Client: My target is a LysR-type helix-turn-helix domain protein from Alphaproteobacteria, and my binder is an antibody Fv.

Target: MQIRHLSFFVTLAQEKHFGRAARACGVSQPTLSSAIQKLEKDLDAQLIERGQSFRGLTTDGIKVLAWGKRILDNYDLLRADLRVTCSDRKVRQRSGIQSGPLSQDHVKSPEL

Starting design: VH: EVQLVQSGAEVKKPGESLKISCKGSGYTFTSLAVHWVRQAPGQRLEWMGSIITNIGKPAYNQKFKDRFVFSLDTSVSTAYLQISSLKAEDTAVYYCARELTPTDDYWGQGTTVTVSS VL: DIQMTQSPSSVSASVGDRVTITCSASQGSKIWPNWYQQKPGKAPKLLIYHGDILHSGVPSRFSGSGSGTDFTLTISSLQPEDFATYYCQYDKNYRWTFGGGTKLEIK

Predicted complex (target, then binder):
């Protein structure tokens, strides 16, 4: 399971539209759809209601949204904590992961 | 059955200290963070901060960083809020709440604190 | 930090009325707020998770919606038990931000 795919799913759940979610993630719609399918395979669960367009979340999708938000928050906090000790190595290549809900130098909780 | 049970009401004088307990049961205590929320009489809810229970790392609302300390005793599944140098403005109900999950919303019953001379 | 501005601060309404409460975030986020109900002397209870997901056991007359920075809680037909205070709450990185609350009173 990739953190990037979880981030794309959370964005899809909020945008409720594949096209808008893809734009918000900075990827093509086929890339978003493929990432969601891979996430579903990795979790052995259907997360979205099947249809020609976005039709909402399954019961498992609601669970993954809530737990996924916790995982993404912990990932942000991990990266923020390490940034202080890795400042000399901060010459960063462009991340392949769209930084939507998880991105950036989030330092709202400096005491983590 | 999940429960968060808080210690009883406190009546204190300015300058004193107190320690409120919040005991979690019916779940793995170290799996979910605990939040502290204050509500003065007739006032809105104020988030005071949280503590990540598996690592003991607190995060404070800036307003509450000076006299308020969060701590844990994981051997008894209990979170603590310690308030020092009490002021009349600390008169409030203090809640603990477990980190929200998709199926579960659990709050302690609240601890009423009255600070008066 | 995100601030949540909630309006109105109070509403007087009658049983059967439709009530709308709004909550505006100070900046955009992909994480939509929760909604809570609080009755006097009681801890808050979750109504709506993540903007529009109805919490288990909450009556269907409650609904949430929103876009961008503006979010809405709607009660389609007030019941006597709905007179309470309502809060929106932003939840990110183990930090919570409550709106100022909306007190719903009987007219």
């Amino acid at each position: 399971m990739q953190i990037r795919h979880l981030s794309f799913f959370v964005t899809l759940a909020q945008e409720k539209h594949f096209g808008r979610a893809a734009r918000a993630c900075g990827v093509s719609q086929p890339t978003l759809s493929s990432a969601i399918q891979k996430l579903e395979k990795d979790l052995d669960a259907q997360l979205i209601e099947r249809g020609q367009s976005f039709r909402g979340l399954t019961t498992d999708g609601i669970k993954v949204l809530a737990w996924g938000k916790r995982i993404l928050d912990n990932y942000d906090l991990l990266r923020a904590d390490l940034r202080v000790t890795c400042s000399d190595r901060k010459v960063r290549q462009r991340s392949g992961i769209q930084s939507g809900p998880l991105s950036q130098d989030h330092v709202k909780s400096p005491e983590l | 059955e999940v429960q968060l049970v808080q210690s009883g009401a406190e009546v204190k004088k300015p300058g004193e200290s107190l320690k409120i307990s919040c005991k979690g049961s019916g779940y793995t205590f170290t799996s979910l963070a605990v939040h502290w929320v204050r509500q003065a009489p007739g006032q809105r809810l104020e988030w005071m901060g949280s503590i990540i229970t598996n690592i003991g790392k607190p995060a404070y609302n800036q307003k509450f960083k000076d006299r308020f300390v969060f701590s844990l005793d994981t051997s008894v599944s209990t979170a603590y809020l310690q308030i020092s140098s009490l002021k009349a403005e600390d008169t409030a109900v203090y809640y603990c709440a477990r980190e929200l999950t998709p199926t579960d919303d659990y709050w302690g019953q609240g601890t009423t604190v009255t600070v008066s001379s | 930090d995100i601030q949540m501005t909630q309006s109105p601060s109070s509403v007087s309404a009658s049983v059967g009325d439709r009530v709308t409460i709004t909550c505006s975030a100070s900046q955009g986020s992909k994480i939509w707020p929760n909604w809570y109900q609080q009755k006097p002397g009681k801890a808050p209870k979750l109504l709506i998770y993540h903007g529009d997901i109805l919490h288990s056991g909450v009556p269907s007359r409650f609904s949430g919606s929103g876009s961008g920075t503006d979010f809405t809680l709607t009660i389609s037909s007030l019941q006597p038990e709905d007179f309470a205070t309502y809060y929106c709450q932003y939840d990110k990185n183990y930090r919570w931000t409550f709106g100022g609350g909306t007190k719903l009173e009987i007219k």

Where does the binder sit?

Consultant: On a mostly helical surface and a nearby loop. All structures and binding effects here are computed, not measured. Numbering is sequential along each chain; H: and L: mark the binder's heavy and light chains, and target residues have no prefix.

Client: What happens to binding with H:K57Y/L:Y49S/L:Y94R?

Consultant: It is predicted to deteriorate. Framework residue L:Tyr49 rests on Ala66, while L:Tyr94 in CDR-L3 hydrogen-bonds to Asn74 and lies against Leu77. H:Lys57 has no stable contact. Losing the rings may matter, but the mutant has no reliable pose to inspect.

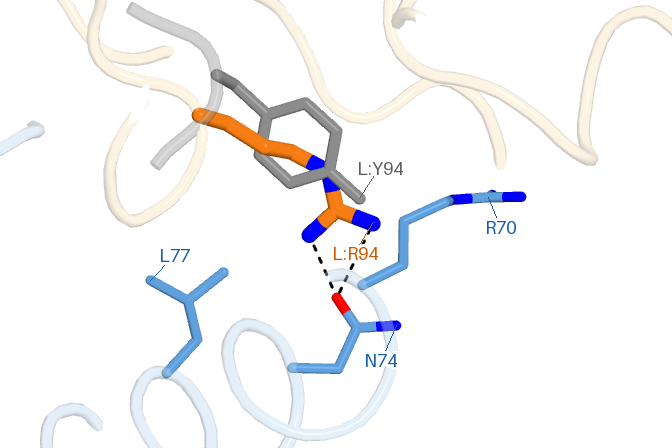
L:Y94R near target Arg70, Asn74 and Leu77, with the old side chain gray, the new orange and target residues blue. In every panel, a dashed line is a polar contact in that particular model; the text follows the consensus of the predictions, so the two can differ.

Client: What's L:I31W/L:W32S/L:Y94Q likely to do?

Consultant: It is expected to diminish binding. In CDR-L1, L:Ile31 touches Lys69 and L:Trp32 covers Gln14 and Lys16. The mutant's placement is uncertain, so lost aromatic packing is only a possible cause.

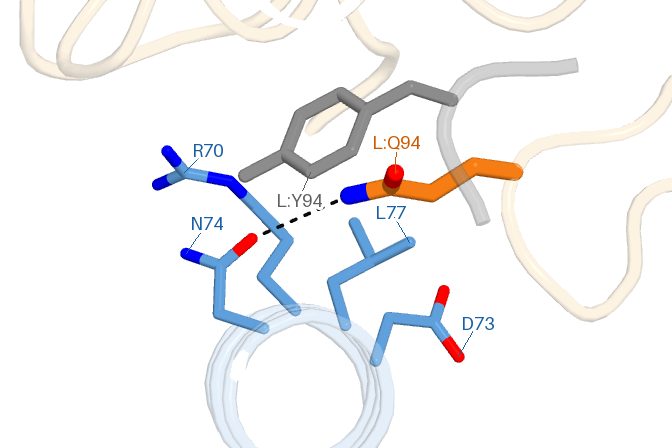
L:Y94Q near target Arg70, Asp73, Asn74 and Leu77.

Client: Is H:K57G/L:S29G/L:D91Y enhancing, neutral or detrimental?

Consultant: Detrimental, by prediction, with no dependable pose. L:Ser29 makes a backbone hydrogen bond to Gln14, and L:Asp91 forms a salt bridge with Lys69 that tyrosine cannot reproduce.

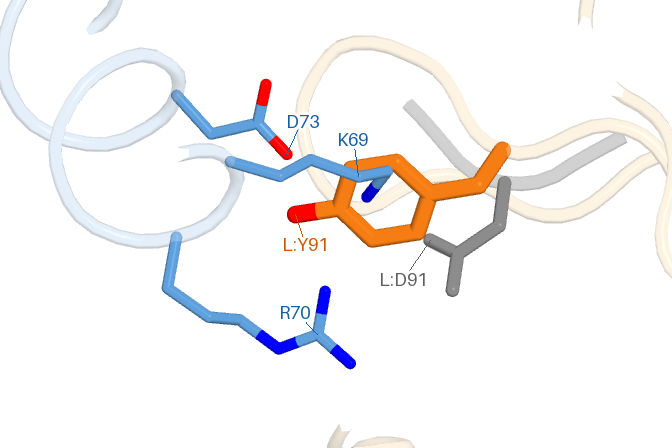
L:D91Y overlaid on the earlier pose, near target Lys69, Arg70 and Asp73.

Client: What would you expect L:K30I/L:N93Y to do to binding strength?

Consultant: Probably strengthen it. L:Ile30 gives up lysine's salt bridge to Glu15 but keeps the backbone bond to Gln14. L:Tyr93 retains asparagine's backbone bond to Asp73, adds packing against Asp73, Asp76 and Leu77, and hydrogen-bonds to Asp76. A ring with a polar tip plausibly suits this mixed patch, though neither change is tested alone. The pose shifts, and both carry forward in the best design so far.

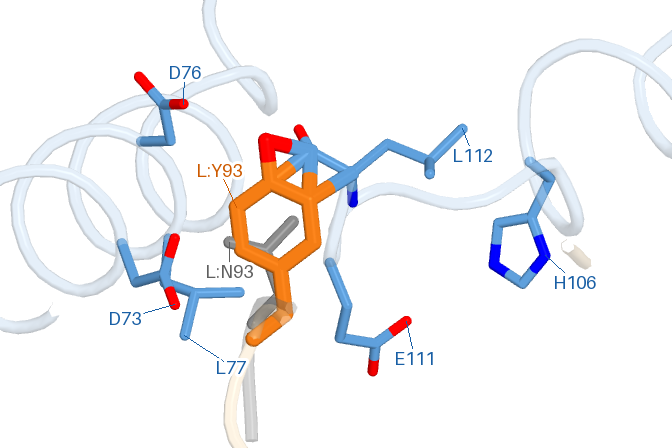
L:N93Y near target Asp73, Asp76 and Leu77.

Client: Does L:I30R/L:D91N/L:Y93Q reduce affinity?

Consultant: Yes, predicted affinity falls sharply. L:Arg30 pairs with Glu15 but approaches the like-charged Arg20. L:Asp91 now pairs with Arg70, a bridge that neutral asparagine loses, and L:Gln93 lets go of Asp76 and Leu77.

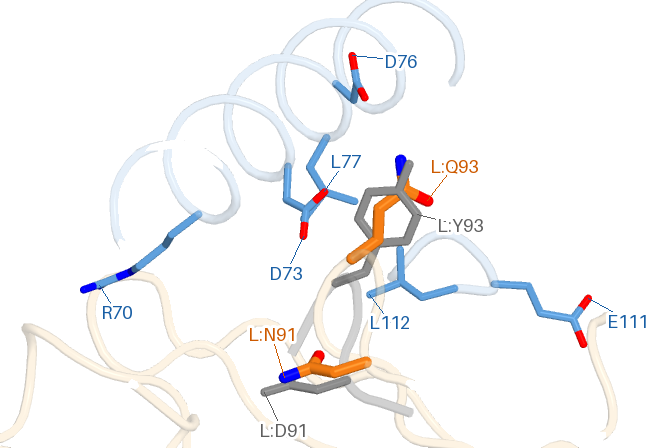
L:Y93Q and L:D91N near target Arg70, Asp73, Asp76 and Leu77.

Client: Does H:N54Y/H:D104E/H:D105T impair binding?

Consultant: No, modelled binding improves. These CDR-H2 and CDR-H3 positions have no stable target contact before or after, so the effect may be indirect. As the pose shifts, H:Pro102 gains packing on Arg70, L:His50 on Lys69 and L:Lys92 on Asp73, while hydrogen bonds to Lys69 disappear. All three changes join the best design so far.

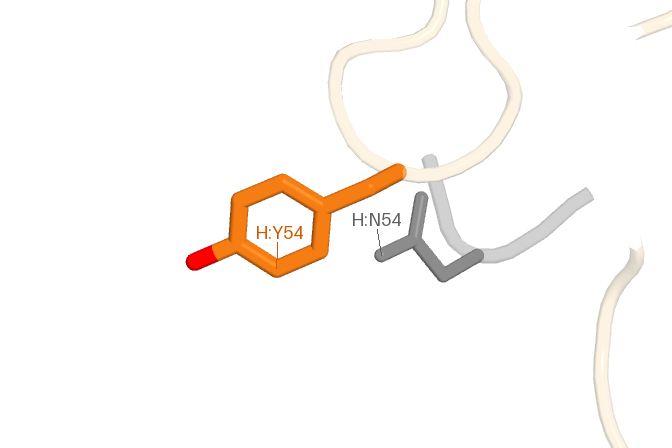
H:N54Y, with no target residue close enough to draw.

Client: How does binding respond to H:T103Y/L:Y94D?

Consultant: It is predicted to deteriorate greatly, in a different pose. H:Thr103 only grazes Ala66, whereas tyrosine lies against Lys63 and Ala66. But L:Asp94 loses the ring's hold on Arg70, Asn74 and Leu77, which may outweigh that gain.

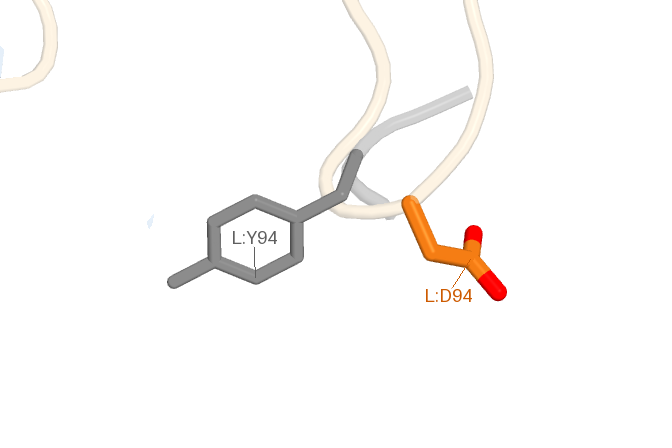
L:Y94D, with the old binder overlaid on the new pose and no target residue close enough to draw.

Client: What's the likely effect of H:P102L/L:D91E?

Consultant: Predicted binding weakens. H:Pro102 fits against Ala66, Trp67 and Arg70; leucine keeps only Trp67. The longer L:Glu91 bridges both Lys69 and Arg70 but nears the negative Asp73. Poorer packing or repulsion could be responsible.

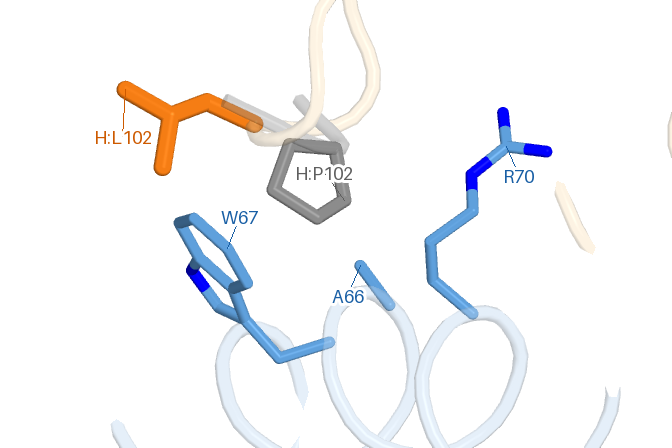
H:P102L near target Ala66, Trp67 and Arg70.

Client: How would you classify L:Y93V/L:Y94F?

Consultant: Strongly detrimental, as modelled. L:Val93 still touches Asp73 and Leu77, and L:Phe94 still touches Arg70 and Leu77, but the hydrogen bonds to Asp76 and Asn74 vanish. CDR-L1 also loses packing. This suggests that hydrophobic contact alone is insufficient here.

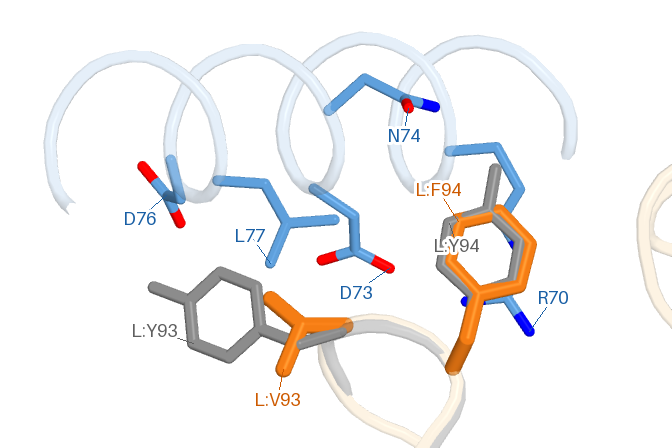
L:Y93V and L:Y94F, with the old binder overlaid on the new pose, near target Arg70, Asp73, Asn74, Asp76 and Leu77.

Client: What do you expect from L:I53S/L:D91L?

Consultant: Binding is predicted to be much weaker. In CDR-L2, small, polar serine loses L:Ile53's hydrophobic contact with Ile62. Uncharged L:Leu91 merely brushes Arg70, with no salt bridge. Either loss could contribute.

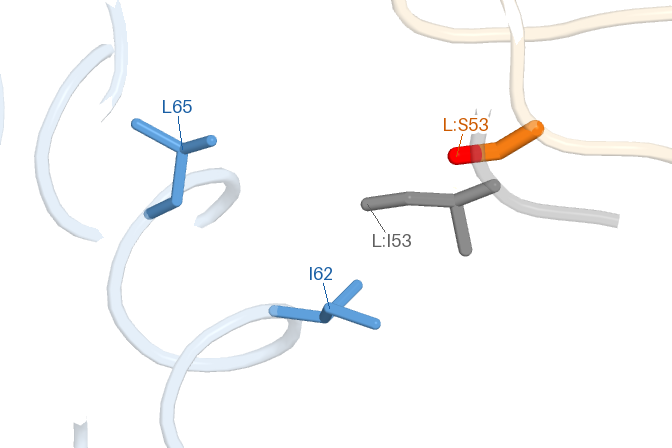
L:I53S near target Ile62 and Leu65.

Client: Does L:D52I/L:Y93R/L:Y94E lower affinity?

Consultant: Yes, computed affinity drops steeply, and no trustworthy pose emerges. The changes remove L:Asp52, which forms a salt bridge with Lys16, and both rings beside Leu77, which charged side chains presumably replace poorly.

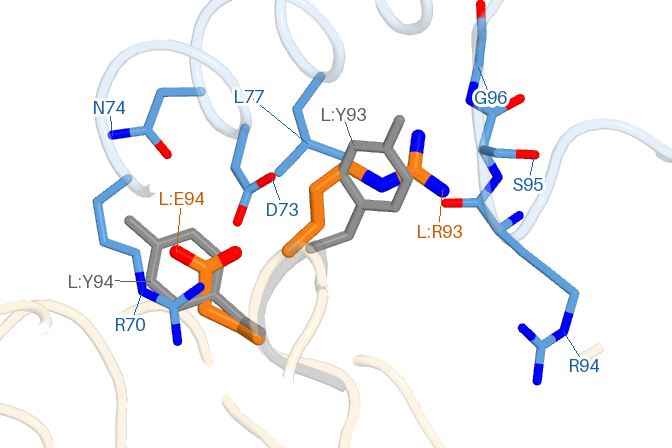
L:Y93R and L:Y94E overlaid on the earlier pose, near target Arg70, Asp73, Asn74 and Leu77.

Client: Does H:F29L/H:T101S/L:H55E harm binding?

Consultant: No, predicted binding is about level. H:Ser101 touches Trp67 as threonine does, suggesting the methyl group is dispensable. The other two positions have no lasting target contact either way. The changes are not kept.

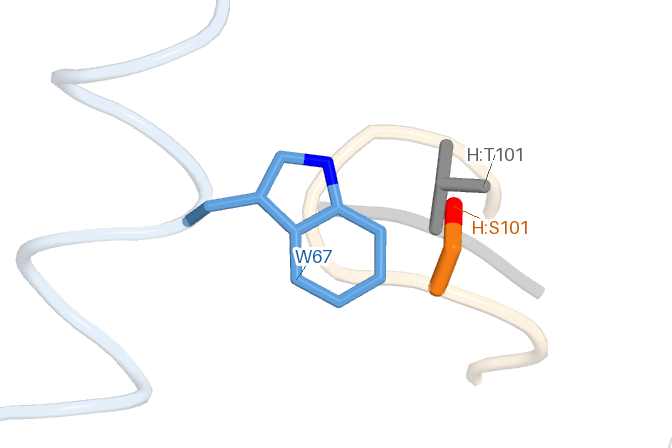
H:T101S beside target Trp67.

Client: What happens with L:W32F/L:Y49L?

Consultant: Binding is expected to stay level. The smaller ring at L:32 moves from Lys16 to Gln14, and L:Leu49 loses the Ala66 contact. New contacts from L:Ile30 and L:Ile31 to Gln14 may compensate. The best design so far stands.

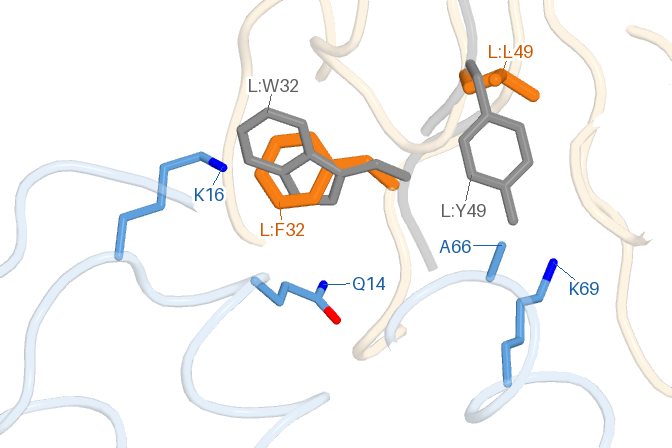
L:W32F and L:Y49L near target Gln14, Lys16, Ala66 and Lys69.

Client: What's L:Y94I/L:R95P likely to do?

Consultant: It is predicted to diminish binding greatly, leaving the pose unresolved. Isoleucine lacks tyrosine's hydroxyl for Asn74. L:Arg95 has no stable contact, but proline could distort CDR-L3.

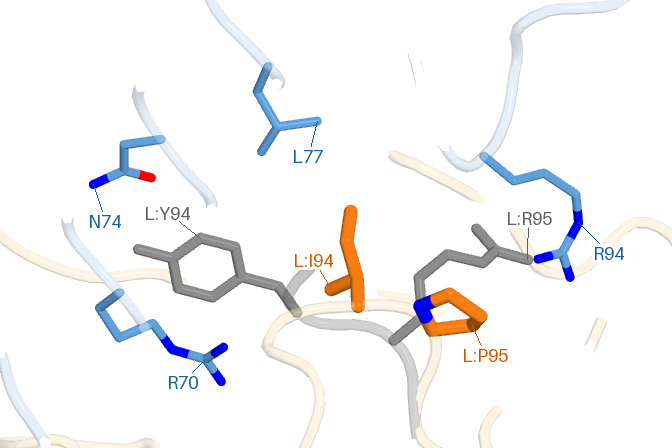
L:Y94I and L:R95P overlaid on the earlier pose, near target Arg70, Asn74 and Leu77.

Client: Is H:L32W/L:I31S/L:Y94E enhancing, neutral or detrimental?

Consultant: Strongly detrimental, by prediction. H:Leu32 meets Trp67, where tryptophan may be too bulky; serine offers Lys69 less packing than L:Ile31; and the L:Tyr94 ring is gone. Without a credible pose, these remain guesses.

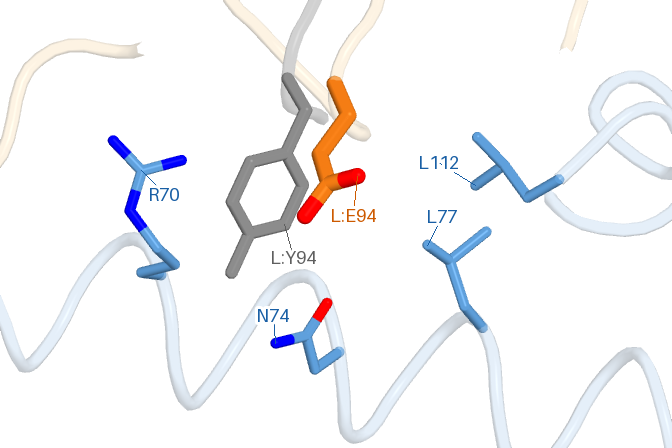
L:Y94E near target Arg70, Asn74 and Leu77.

Client: Which design is best overall?

Consultant: The one carrying H:N54Y/H:D104E/H:D105T and L:K30I/L:N93Y. Its predicted binding is far better than the start's, with moderate confidence in the interface.

Final design: VH: EVQLVQSGAEVKKPGESLKISCKGSGYTFTSLAVHWVRQAPGQRLEWMGSIITYIGKPAYNQKFKDRFVFSLDTSVSTAYLQISSLKAEDTAVYYCARELTPTETYWGQGTTVTVSS VL: DIQMTQSPSSVSASVGDRVTITCSASQGSIIWPNWYQQKPGKAPKLLIYHGDILHSGVPSRFSGSGSGTDFTLTISSLQPEDFATYYCQYDKYYRWTFGGGTKLEIK

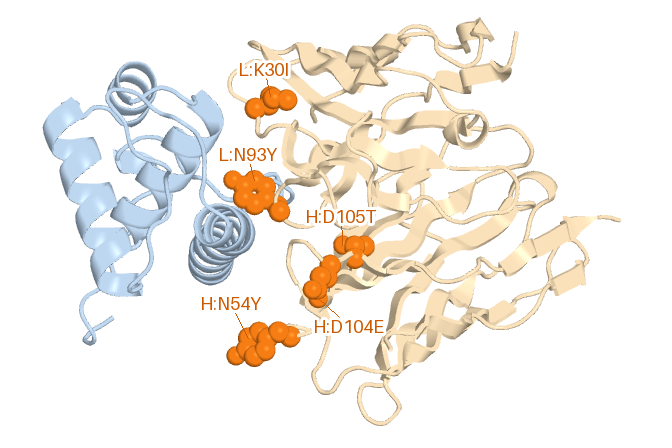
The final complex, with the target pale blue, the binder pale orange and side chains that differ from the start as orange spheres.

Client: So what does this target want?

Consultant: The predictions favor tyrosines at L:93 and L:94, packing against Leu77 while hydrogen-bonding to Asp76 and Asn74. They favor complementary charges: L:Asp91 and H:Glu99 for Arg70, L:Asp52 for Lys16, and L:Lys92 for Asp73. Compact nonpolar side chains complete the interface, with H:Pro102 and H:Leu32 at Trp67, L:Ile53 at Ile62 and L:Ile31 at Lys69. Serine at H:101, phenylalanine at L:32 and leucine at L:49 appear tolerated.

The predictions argue against replacing either CDR-L3 tyrosine or L:Asp91, even with close relatives. Every such mutant fares worse in the models, although each carries other changes, so individual contributions remain inferred.